Biochemist: The target is an Rrf2 family transcriptional regulator from an Acetobacteraceae bacterium, and the binder is a 70-residue minibinder.
Target sequence: MLRPSKLVDYAAVILVILAKRGKMATGAELAADASISLPTTAKLLKALASAGLIESRRGACGGYLLSTPLKNISVKDVIKIIDGPINLVSCCRDGECPRDQACPLVGCWDGLNQRMLKLFSEVSIEELASHSCIDTKGEEL
Starting binder: SKERIFKKMARFAKKAKSTEELFKKMEELKDENNVFSEEELKGYLFMMYMDAGEDDSEEEILKKFKKALN

Predicted starting complex, target first:
């Protein structure tokens, strides 16, 4: 997978909104703040809660709250939770290589995939929200 | 109609004691539901349940939900 889904973007937005609020927010409040439909918001909140990134509580004072600071949530974490395992090509998936061991690129894509995973694991949602990971200002590219 | 389905969702959200019980009741709504997709039905029901106050009446749950829709 070379392109995270739109749902990954939405999940990151929800996490940032929770961090900025610093207090419990209902699902309806998060949907409104993020401009995301109620059904899609419910889906994302269930996934994020199941993964332990947010805490949920039902009741009059209930809602959702971050379980961990944004700096401890990597881009890799969110992609994996929302889109599933990260693989550049079929042979990065366990047991799905279409070629036999005679492939001249044996292990080459695995190495590249690991470097990509390391990059995603090194960029936190906090860094993403601060626009630090897109710091190409003044670069000659 | 959408209103009839919303009223039933609010009733289920008030009565349910867990998300498992809530989604079990959703099967009853599928037979009556001709206005919402399954994903919409599940998401709306979950949102009503999670956002409901412990002492909210069915009417209060429905009112909160309709405010969120707008």
């Amino acid at each position: 997978m070379l392109r995270p889904s739109k749902l990954v973007d939405y999940a990151a937005v929800i996490l940032v909104i929770l961090a900025k609020r610093g207090k419990m927010a209902t699902g309806a409040e998060l949907a409104a703040d993020a401009s995301i439909s109620l059904p899609t918001t419910a889906k994302l909140l269930k996934a994020l809660a199941s993964a332990g990134l947010i805490e949920s509580r039902r009741g009059a004072c209930g809602g959702y709250l971050l379980s961990t600071p944004l700096k401890n949530i990597s881009v890799k974490d969110v992609i994996k939770i929302i889109d599933g395992p990260i693989n550049l090509v079929s042979c990065c998936r366990d047991g799905e290589c279409p070629r036999d061991q005679a492939c001249p690129l044996v292990g080459c894509w695995d190495g590249l995939n690991q470097r990509m995973l390391k990059l995603f694991s090194e960029v936190s949602i906090e860094e993403l929200a601060s626009h630090s990971c897109i710091d190409t200002k003044g670069e000659e590219l | 109609s959408k209103e009839r389905i919303f009223k039933k969702m609010a009733r289920f959200a008030k009565k349910a004691k867990s998300t498992e019980e809530l989604f079990k009741k959703m099967e009853e709504l599928k037979d009556e539901n001709n206005v919402f997709s399954e994903e919409e039905l599940k998401g709306y029901l979950f949102m009503m349940y999670m956002d409901a106050g412990e002492d909210d009446s069915e009417e209060e749950i429905l009112k909160k939900f309709k405010k969120a829709l707008n």
Every structure and verdict here is a prediction model's view of the interface, not a laboratory measurement. The first candidate carries M47I, in the binder's helix 3. How does it compare with the starting design?

Structural biologist: It is expected to be a stronger binder, by a plain margin, so M47I is carried forward. Met47 packs against the target's Gly27, Leu38, Thr41 and Ala42. Ile47 keeps all of these but Thr41. Elsewhere, binder Asp51 now also packs on Thr26, and Glu54 on Gly59. A likely reason is that the more compact side chain still fills a greasy patch while letting its neighbors settle closer.

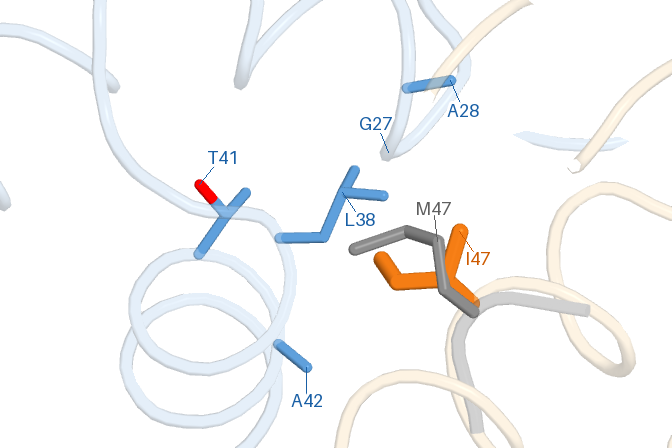
Close-up of M47I, with the old side chain in gray, the new one in orange and target residues Gly27, Ala28, Leu38, Thr41 and Ala42 in blue. Throughout, dashed lines are the polar contacts of just the one model drawn; a bond that most other predictions lack is treated as absent in the text.

Biochemist: Next, A13D + I47S + D51L, with one swap in helix 1 and two in helix 3.

Structural biologist: Together they are predicted to be severely damaging, and the working design stays. Before the swaps, Ala13 only grazes target Arg58, Ile47 packs on Gly27, Leu38 and Ala42, and Asp51's side chain hydrogen-bonds to the backbone of Gly27 and Ala28. Afterwards, none of the three new residues is placed with confidence. Ser47 is small and polar where the surroundings are greasy, and Leu51 cannot hydrogen-bond through its side chain. Either could contribute, but the trial cannot separate them.

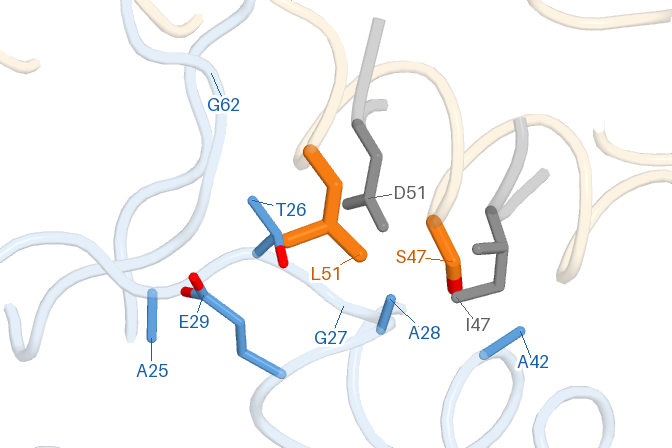
Close-up of I47S and D51L laid onto the earlier design's pose, with target residues Ala25, Thr26, Gly27, Ala28, Glu29, Ala42 and Gly62.

Biochemist: The next candidate has a single swap in helix 3, E39Q.

Structural biologist: Predicted affinity is far lower, so Glu39 stays. That is a large effect for a residue at the margin: Glu39 makes only light contact with the target's Pro39 and Lys43, while Gln39 lightly touches Pro39 and Thr40. Glu54 also loses its packing on Gly59. The swap removes a negative charge near a lysine, which may matter, though such slight contacts hardly account for the whole drop.

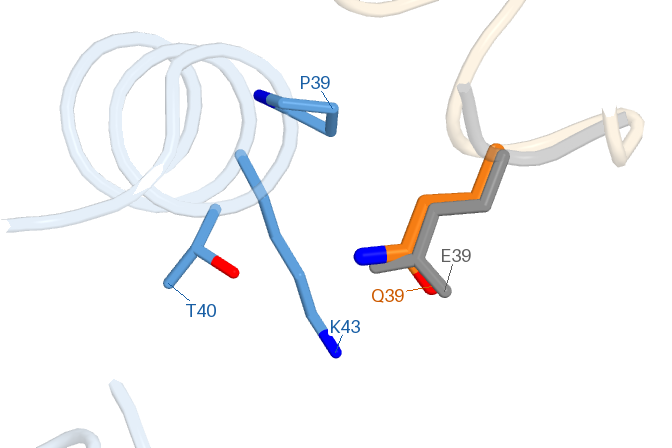
Close-up of E39Q, with target residues Pro39, Thr40 and Lys43.

Biochemist: And Y44F, also in helix 3?

Structural biologist: It is expected to be a much weaker binder, and the working design is unchanged. Tyr44 packs on target Leu38 and Pro39, whereas Phe44 has no reliable placement. The two side chains differ only by a hydroxyl, so that group seems to matter. The listed contacts show only packing, however, and don't explain why.

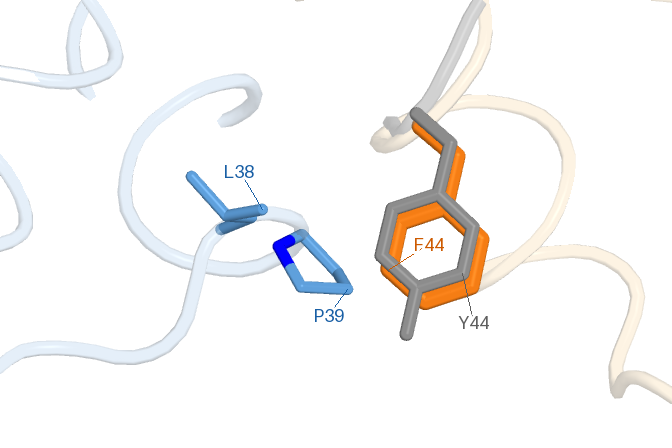
Close-up of Y44F, with target residues Leu38 and Pro39.

Biochemist: Back at position 39, this candidate carries E39L.

Structural biologist: This one is predicted to be highly damaging too, and Glu39 remains. The light touches on the target's Pro39 and Lys43 give way to a leucine that the model cannot position confidently. Leucine, like glutamine, lacks the negative charge, so both results fit a preference for acid beside Lys43. That is still an inference.

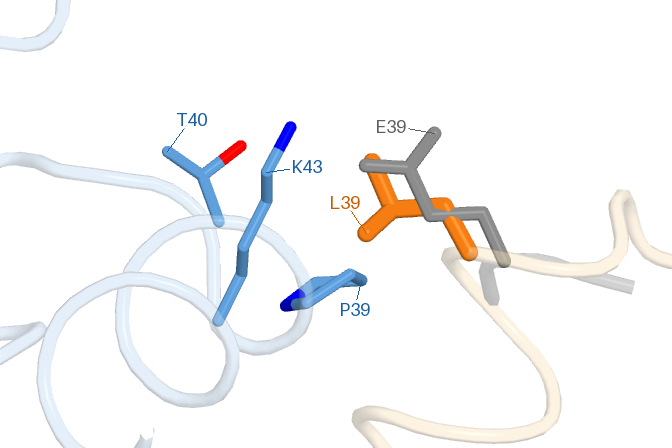
Close-up of E39L, with target residues Pro39, Thr40 and Lys43.

Biochemist: What about D51S on its own?

Structural biologist: Predicted affinity falls a long way, and Asp51 is kept. Its side chain packs on target Thr26 and Gly27 and hydrogen-bonds to the backbone of Gly27 and Ala28. Ser51 has no dependable pose. Serine can also hydrogen-bond, but it is shorter and uncharged, so it may not replace what the aspartate does.

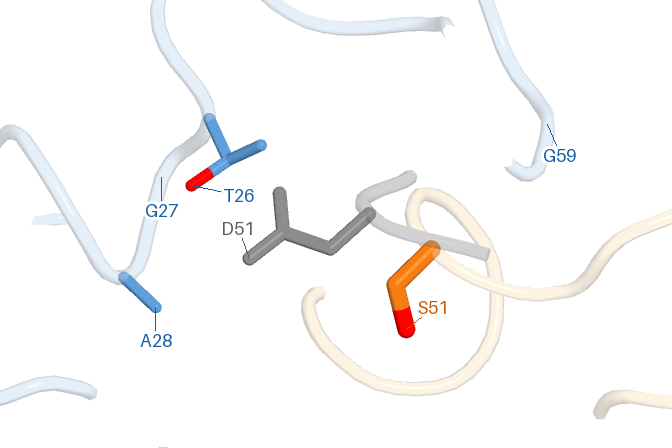
Close-up of D51S, with target residues Thr26, Gly27, Ala28 and Gly59.

Biochemist: The next candidate combines F46Y + E54K in helix 3 with A68L in helix 4.

Structural biologist: The trio is expected to make a far weaker binder, so none of it is kept. Phe46 packs on target Ala42 and Lys46, Glu54 packs on Gly59, and Ala68 makes slight contact with Ala28 and Leu38. All three replacements lose a confident position. Lys54 does put a positive charge near the target's Arg58, a plausible problem, but the blame cannot be divided.

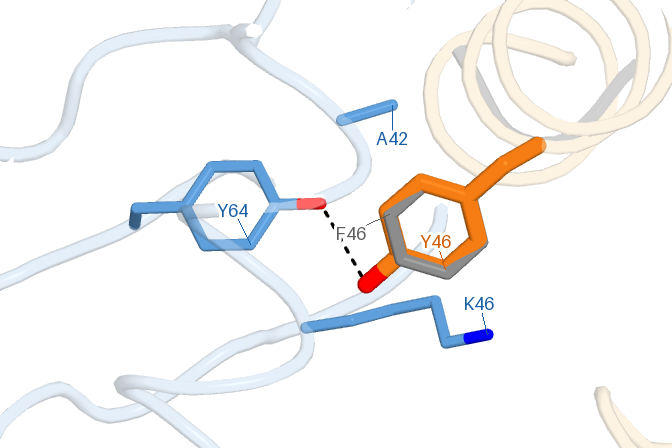
Close-up of F46Y, with target residues Ala42, Lys46 and Tyr64.

Biochemist: Then Y49R, a single swap in helix 3.

Structural biologist: It is predicted to be strongly damaging, and Tyr49 stays. Tyr49 packs on target Arg58, and its backbone hydrogen-bonds to the same residue. Arg49 is not confidently placed. The probable reason is charge: an arginine here faces another arginine, and like charges repel.

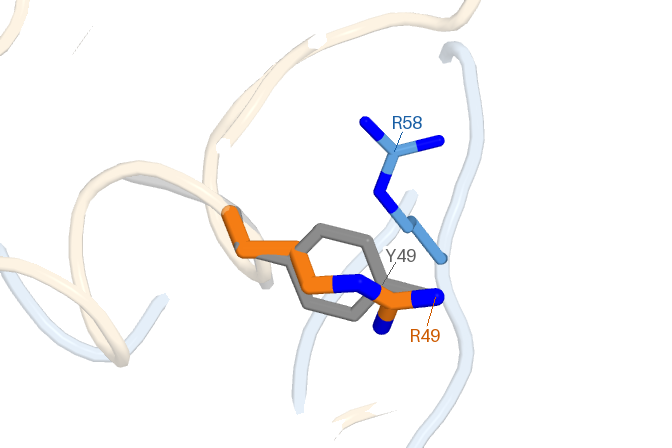
Close-up of Y49R, with target residue Arg58.

Biochemist: Another triple: A13G in helix 1, with E40L + D51V in helix 3.

Structural biologist: As a set, these swaps are predicted to cost a great deal of affinity, and the working design holds. Ala13 barely meets target Arg58, Glu40 packs on Pro39, and Asp51 makes its side-chain hydrogen bonds to the Gly27 and Ala28 backbone. No replacement has a trustworthy pose. Valine cannot make Asp51's hydrogen bonds, which probably hurts, but the other two swaps may share responsibility.

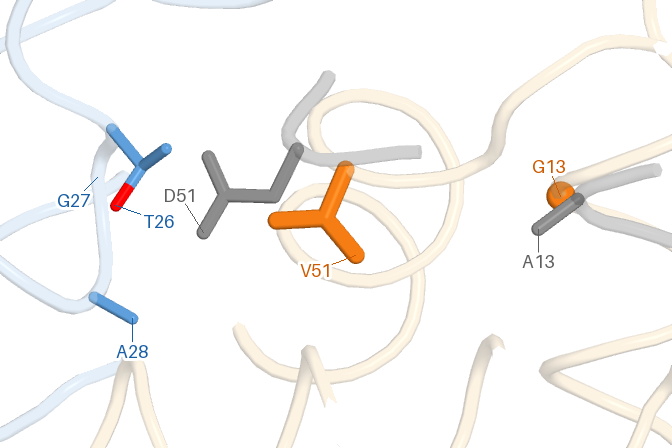
Close-up of A13G and D51V laid onto the earlier design's pose, with target residues Thr26, Gly27 and Ala28.

Biochemist: And D51N, the close relative of aspartate?

Structural biologist: Even this is expected to bind much more weakly, so Asp51 is retained. Asn51 is nearly the same size and can still hydrogen-bond, yet the model gives it no settled position against Gly27 and Ala28. What disappears is the negative charge, so the charge itself may be important here.

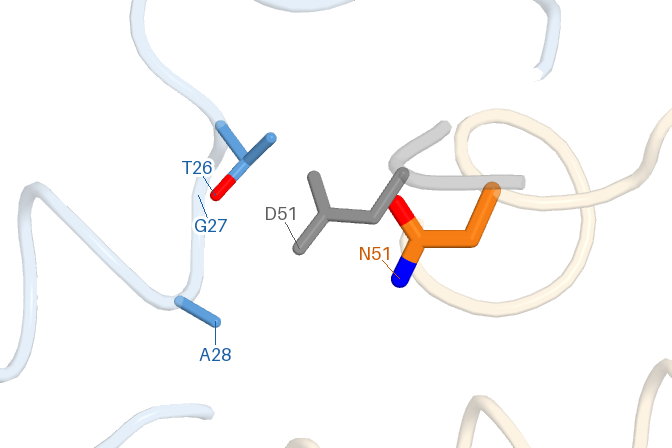
Close-up of D51N, with target residues Thr26, Gly27 and Ala28.

Biochemist: Next comes F46H + Y49F + A52L, all in helix 3.

Structural biologist: The combination is predicted to be heavily damaging and is set aside. Phe46 packs on target Ala42 and Lys46, Tyr49 engages Arg58, and Ala52 just reaches Arg58 and Gly59. Confidence in all three positions is lost. Histidine is more polar than phenylalanine, which may suit the Ala42 side poorly, but no single swap can be singled out.

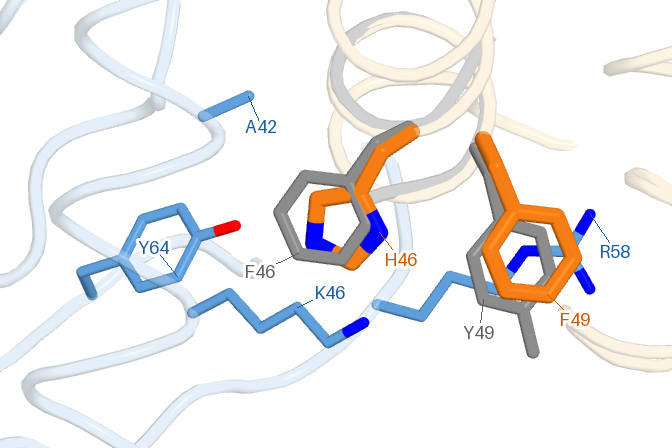
Close-up of F46H and Y49F, with target residues Ala42, Lys46, Arg58 and Tyr64.

Biochemist: G43N, alone in helix 3?

Structural biologist: Predicted affinity is far lower, and Gly43 stays. The glycine lightly touches target Pro39 and Ala42, and Asn43 cannot be placed with confidence. Glycine has no side chain, so the likeliest explanation is that there is little room for one here.

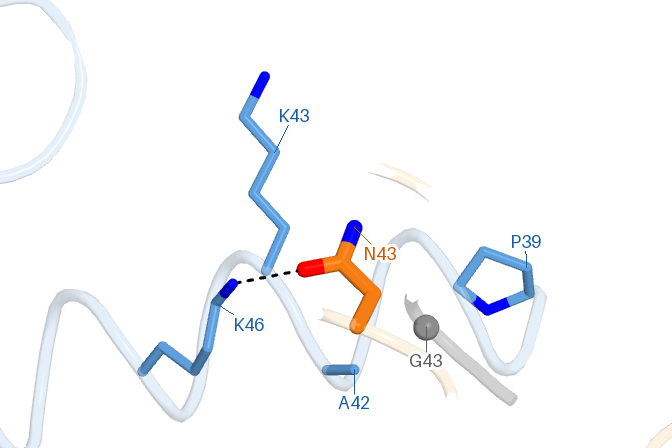
Close-up of G43N, with target residues Pro39, Ala42, Lys43 and Lys46.

Biochemist: This candidate has A16T in a loop, plus F46H + E54L in helix 3.

Structural biologist: It is expected to be a much weaker binder, leaving the working design in place. Ala16 only brushes target Arg58, Phe46 packs on Ala42 and Lys46, and Glu54 packs on Gly59. The model is unsure of all three new side chains. F46H appears in a second losing set, which is suggestive, but it has not been isolated.

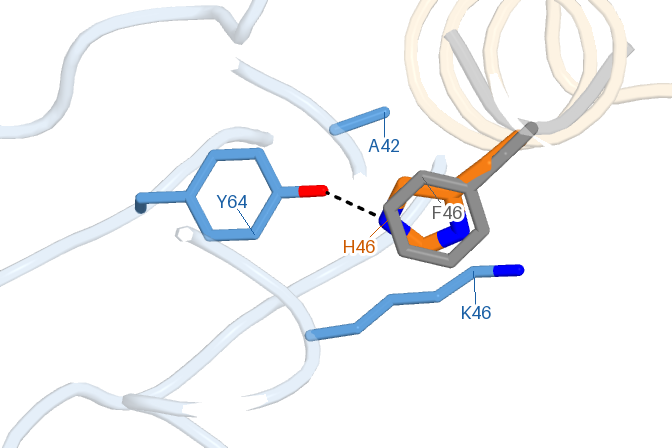
Close-up of F46H, with target residues Ala42, Lys46 and Tyr64.

Biochemist: Now F23M in helix 2, with F46L + Y49W in helix 3.

Structural biologist: This set is predicted to be damaging, though less severely than a collapse of the interface would be. Nothing is carried forward. Trp49 keeps both the packing on target Arg58 and the backbone hydrogen bond. Leu46 only skims Ala42 and Lys46, perhaps because it lacks phenylalanine's broad ring. Met23 has no steady contact. Glu39 gains a salt bridge with Lys43, and Met50 a backbone hydrogen bond with Gly59, but Asp51 loses Thr26 and its hydrogen bonds to Gly27 and Ala28.

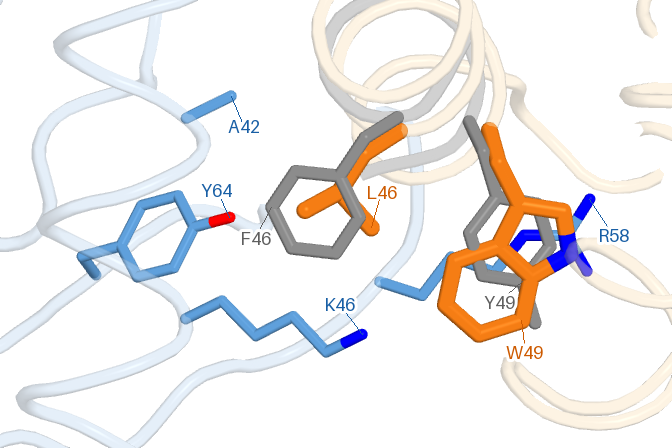
Close-up of F46L and Y49W, with target residues Ala42, Lys46, Arg58 and Tyr64.

Biochemist: Next, K42E + A52F + E54M, all in helix 3.

Structural biologist: Together they are expected to give a far stronger binder, so all three join M47I in the working design. Lys42 had no steady contact, whereas Glu42 forms a salt bridge with target Lys46, as opposite charges should allow. Met54 packs on Arg58 as well as Gly59. Asp55 now packs on Gly59, and its side chain hydrogen-bonds to the backbone of Ala60. Phe52 makes no steady contact, so its share is unclear, and the gain belongs to the set.

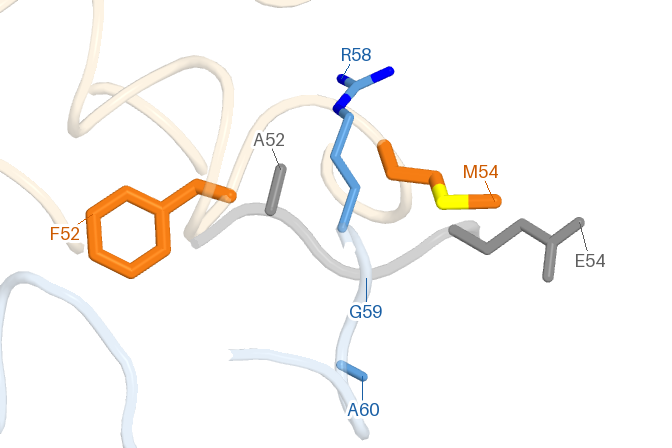
Close-up of A52F and E54M, with target residues Arg58, Gly59 and Ala60.

Biochemist: On that new working design, I47F?

Structural biologist: It is predicted to be severely damaging, and Ile47 stays. Phe47 still packs on target Gly27 and Leu38 and picks up Ala28, but it gives up Ala42. Glu39 and Met50 gain contacts, while Asp51 loses Thr26 and Asp55 loses Gly59. The bulkier ring probably disturbs the fit around it.

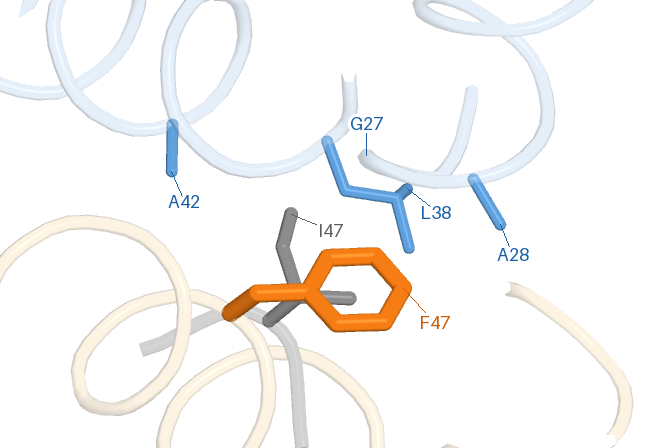
Close-up of I47F, with target residues Gly27, Ala28, Leu38 and Ala42.

Biochemist: Then E42I + F46I + I47Q, three neighbors in helix 3.

Structural biologist: Predicted affinity drops sharply, and the set is rejected. Glu42's salt bridge with target Lys46 is lost, since isoleucine carries no charge. Phe46 and Ile47, which pack around Ala42, are replaced by residues without a confident pose. Each change could plausibly hurt, and the trial does not rank them.

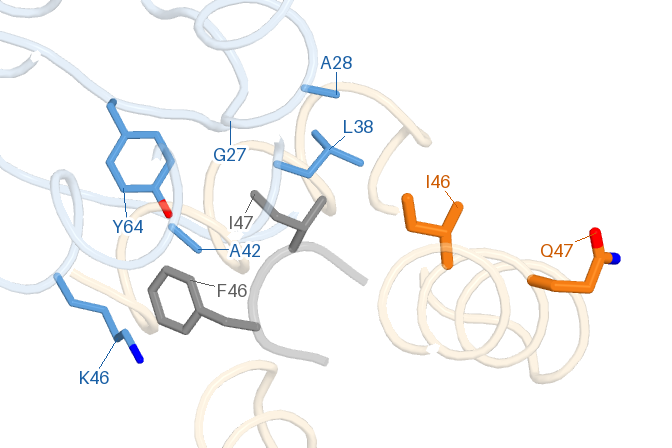
Close-up of F46I and I47Q laid onto the earlier design's pose, with target residues Gly27, Ala28, Leu38, Ala42, Lys46 and Tyr64.

Biochemist: And Y49D + D51Y + M54T?

Structural biologist: These are expected to weaken binding greatly, so the working design stands. Tyr49 and Met54 both pack on target Arg58, and Asp51 holds the Gly27 and Ala28 backbone. All three replacements lack a reliable position. Tyr51 has no negative charge, in line with the other swaps there, but the effects remain entangled.

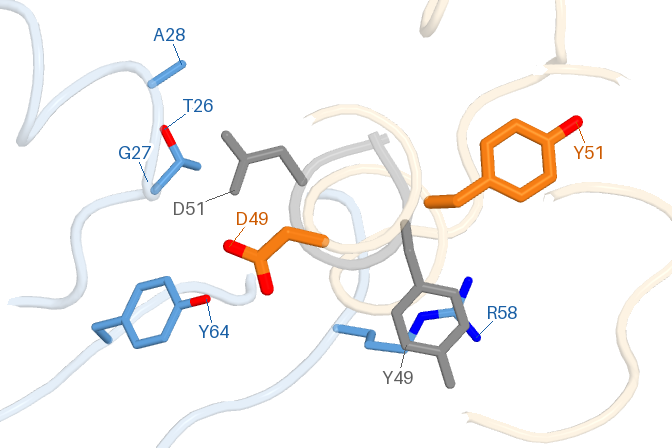
Close-up of Y49D and D51Y laid onto the earlier design's pose, with target residues Thr26, Gly27, Ala28, Arg58 and Tyr64.

Biochemist: Which design is the overall best, and what does it contain?

Structural biologist: It is the starting design plus K42E, M47I, A52F and E54M, and it is predicted to bind far more strongly than the start.
Best design: SKERIFKKMARFAKKAKSTEELFKKMEELKDENNVFSEEELEGYLFIMYMDFGMDDSEEEILKKFKKALN

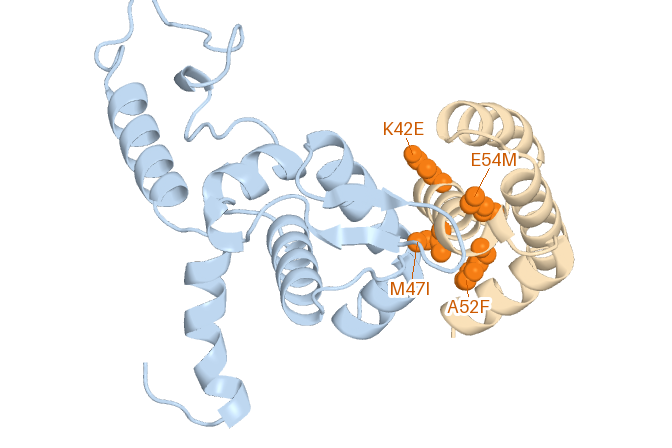
The whole final complex, with the target in pale blue, the binder in pale orange and the side chains that differ from the start as orange spheres.

Biochemist: So what does this target want from a binder?

Structural biologist: The predictions favor a helix 3 that does most of the work, with Phe65 and Leu69 in helix 4 adding packing on target Leu38.

At position 47, they favor a compact greasy side chain against Gly27, Leu38 and Ala42. Isoleucine beats methionine, phenylalanine alone is too much, and polar residues appear only in losing sets. Position 44 favors tyrosine over phenylalanine beside Leu38 and Pro39. Phenylalanine at 46 is the safest choice, though its replacements were all tested in company.

Position 51 favors aspartate most clearly: serine and asparagine each fail alone, and leucine, valine and tyrosine fail in sets. Acid also looks right at 39, near Lys43, and at 42, facing Lys46, although the benefit at 42 came within a set. Position 43 is best left as glycine.

Around Arg58, an aromatic at 49 is favored and a positive charge is best avoided. Tryptophan keeps the contacts there, but its set still loses. Methionine at 54 looks promising beside Arg58 and Gly59, with the same caution about shared credit.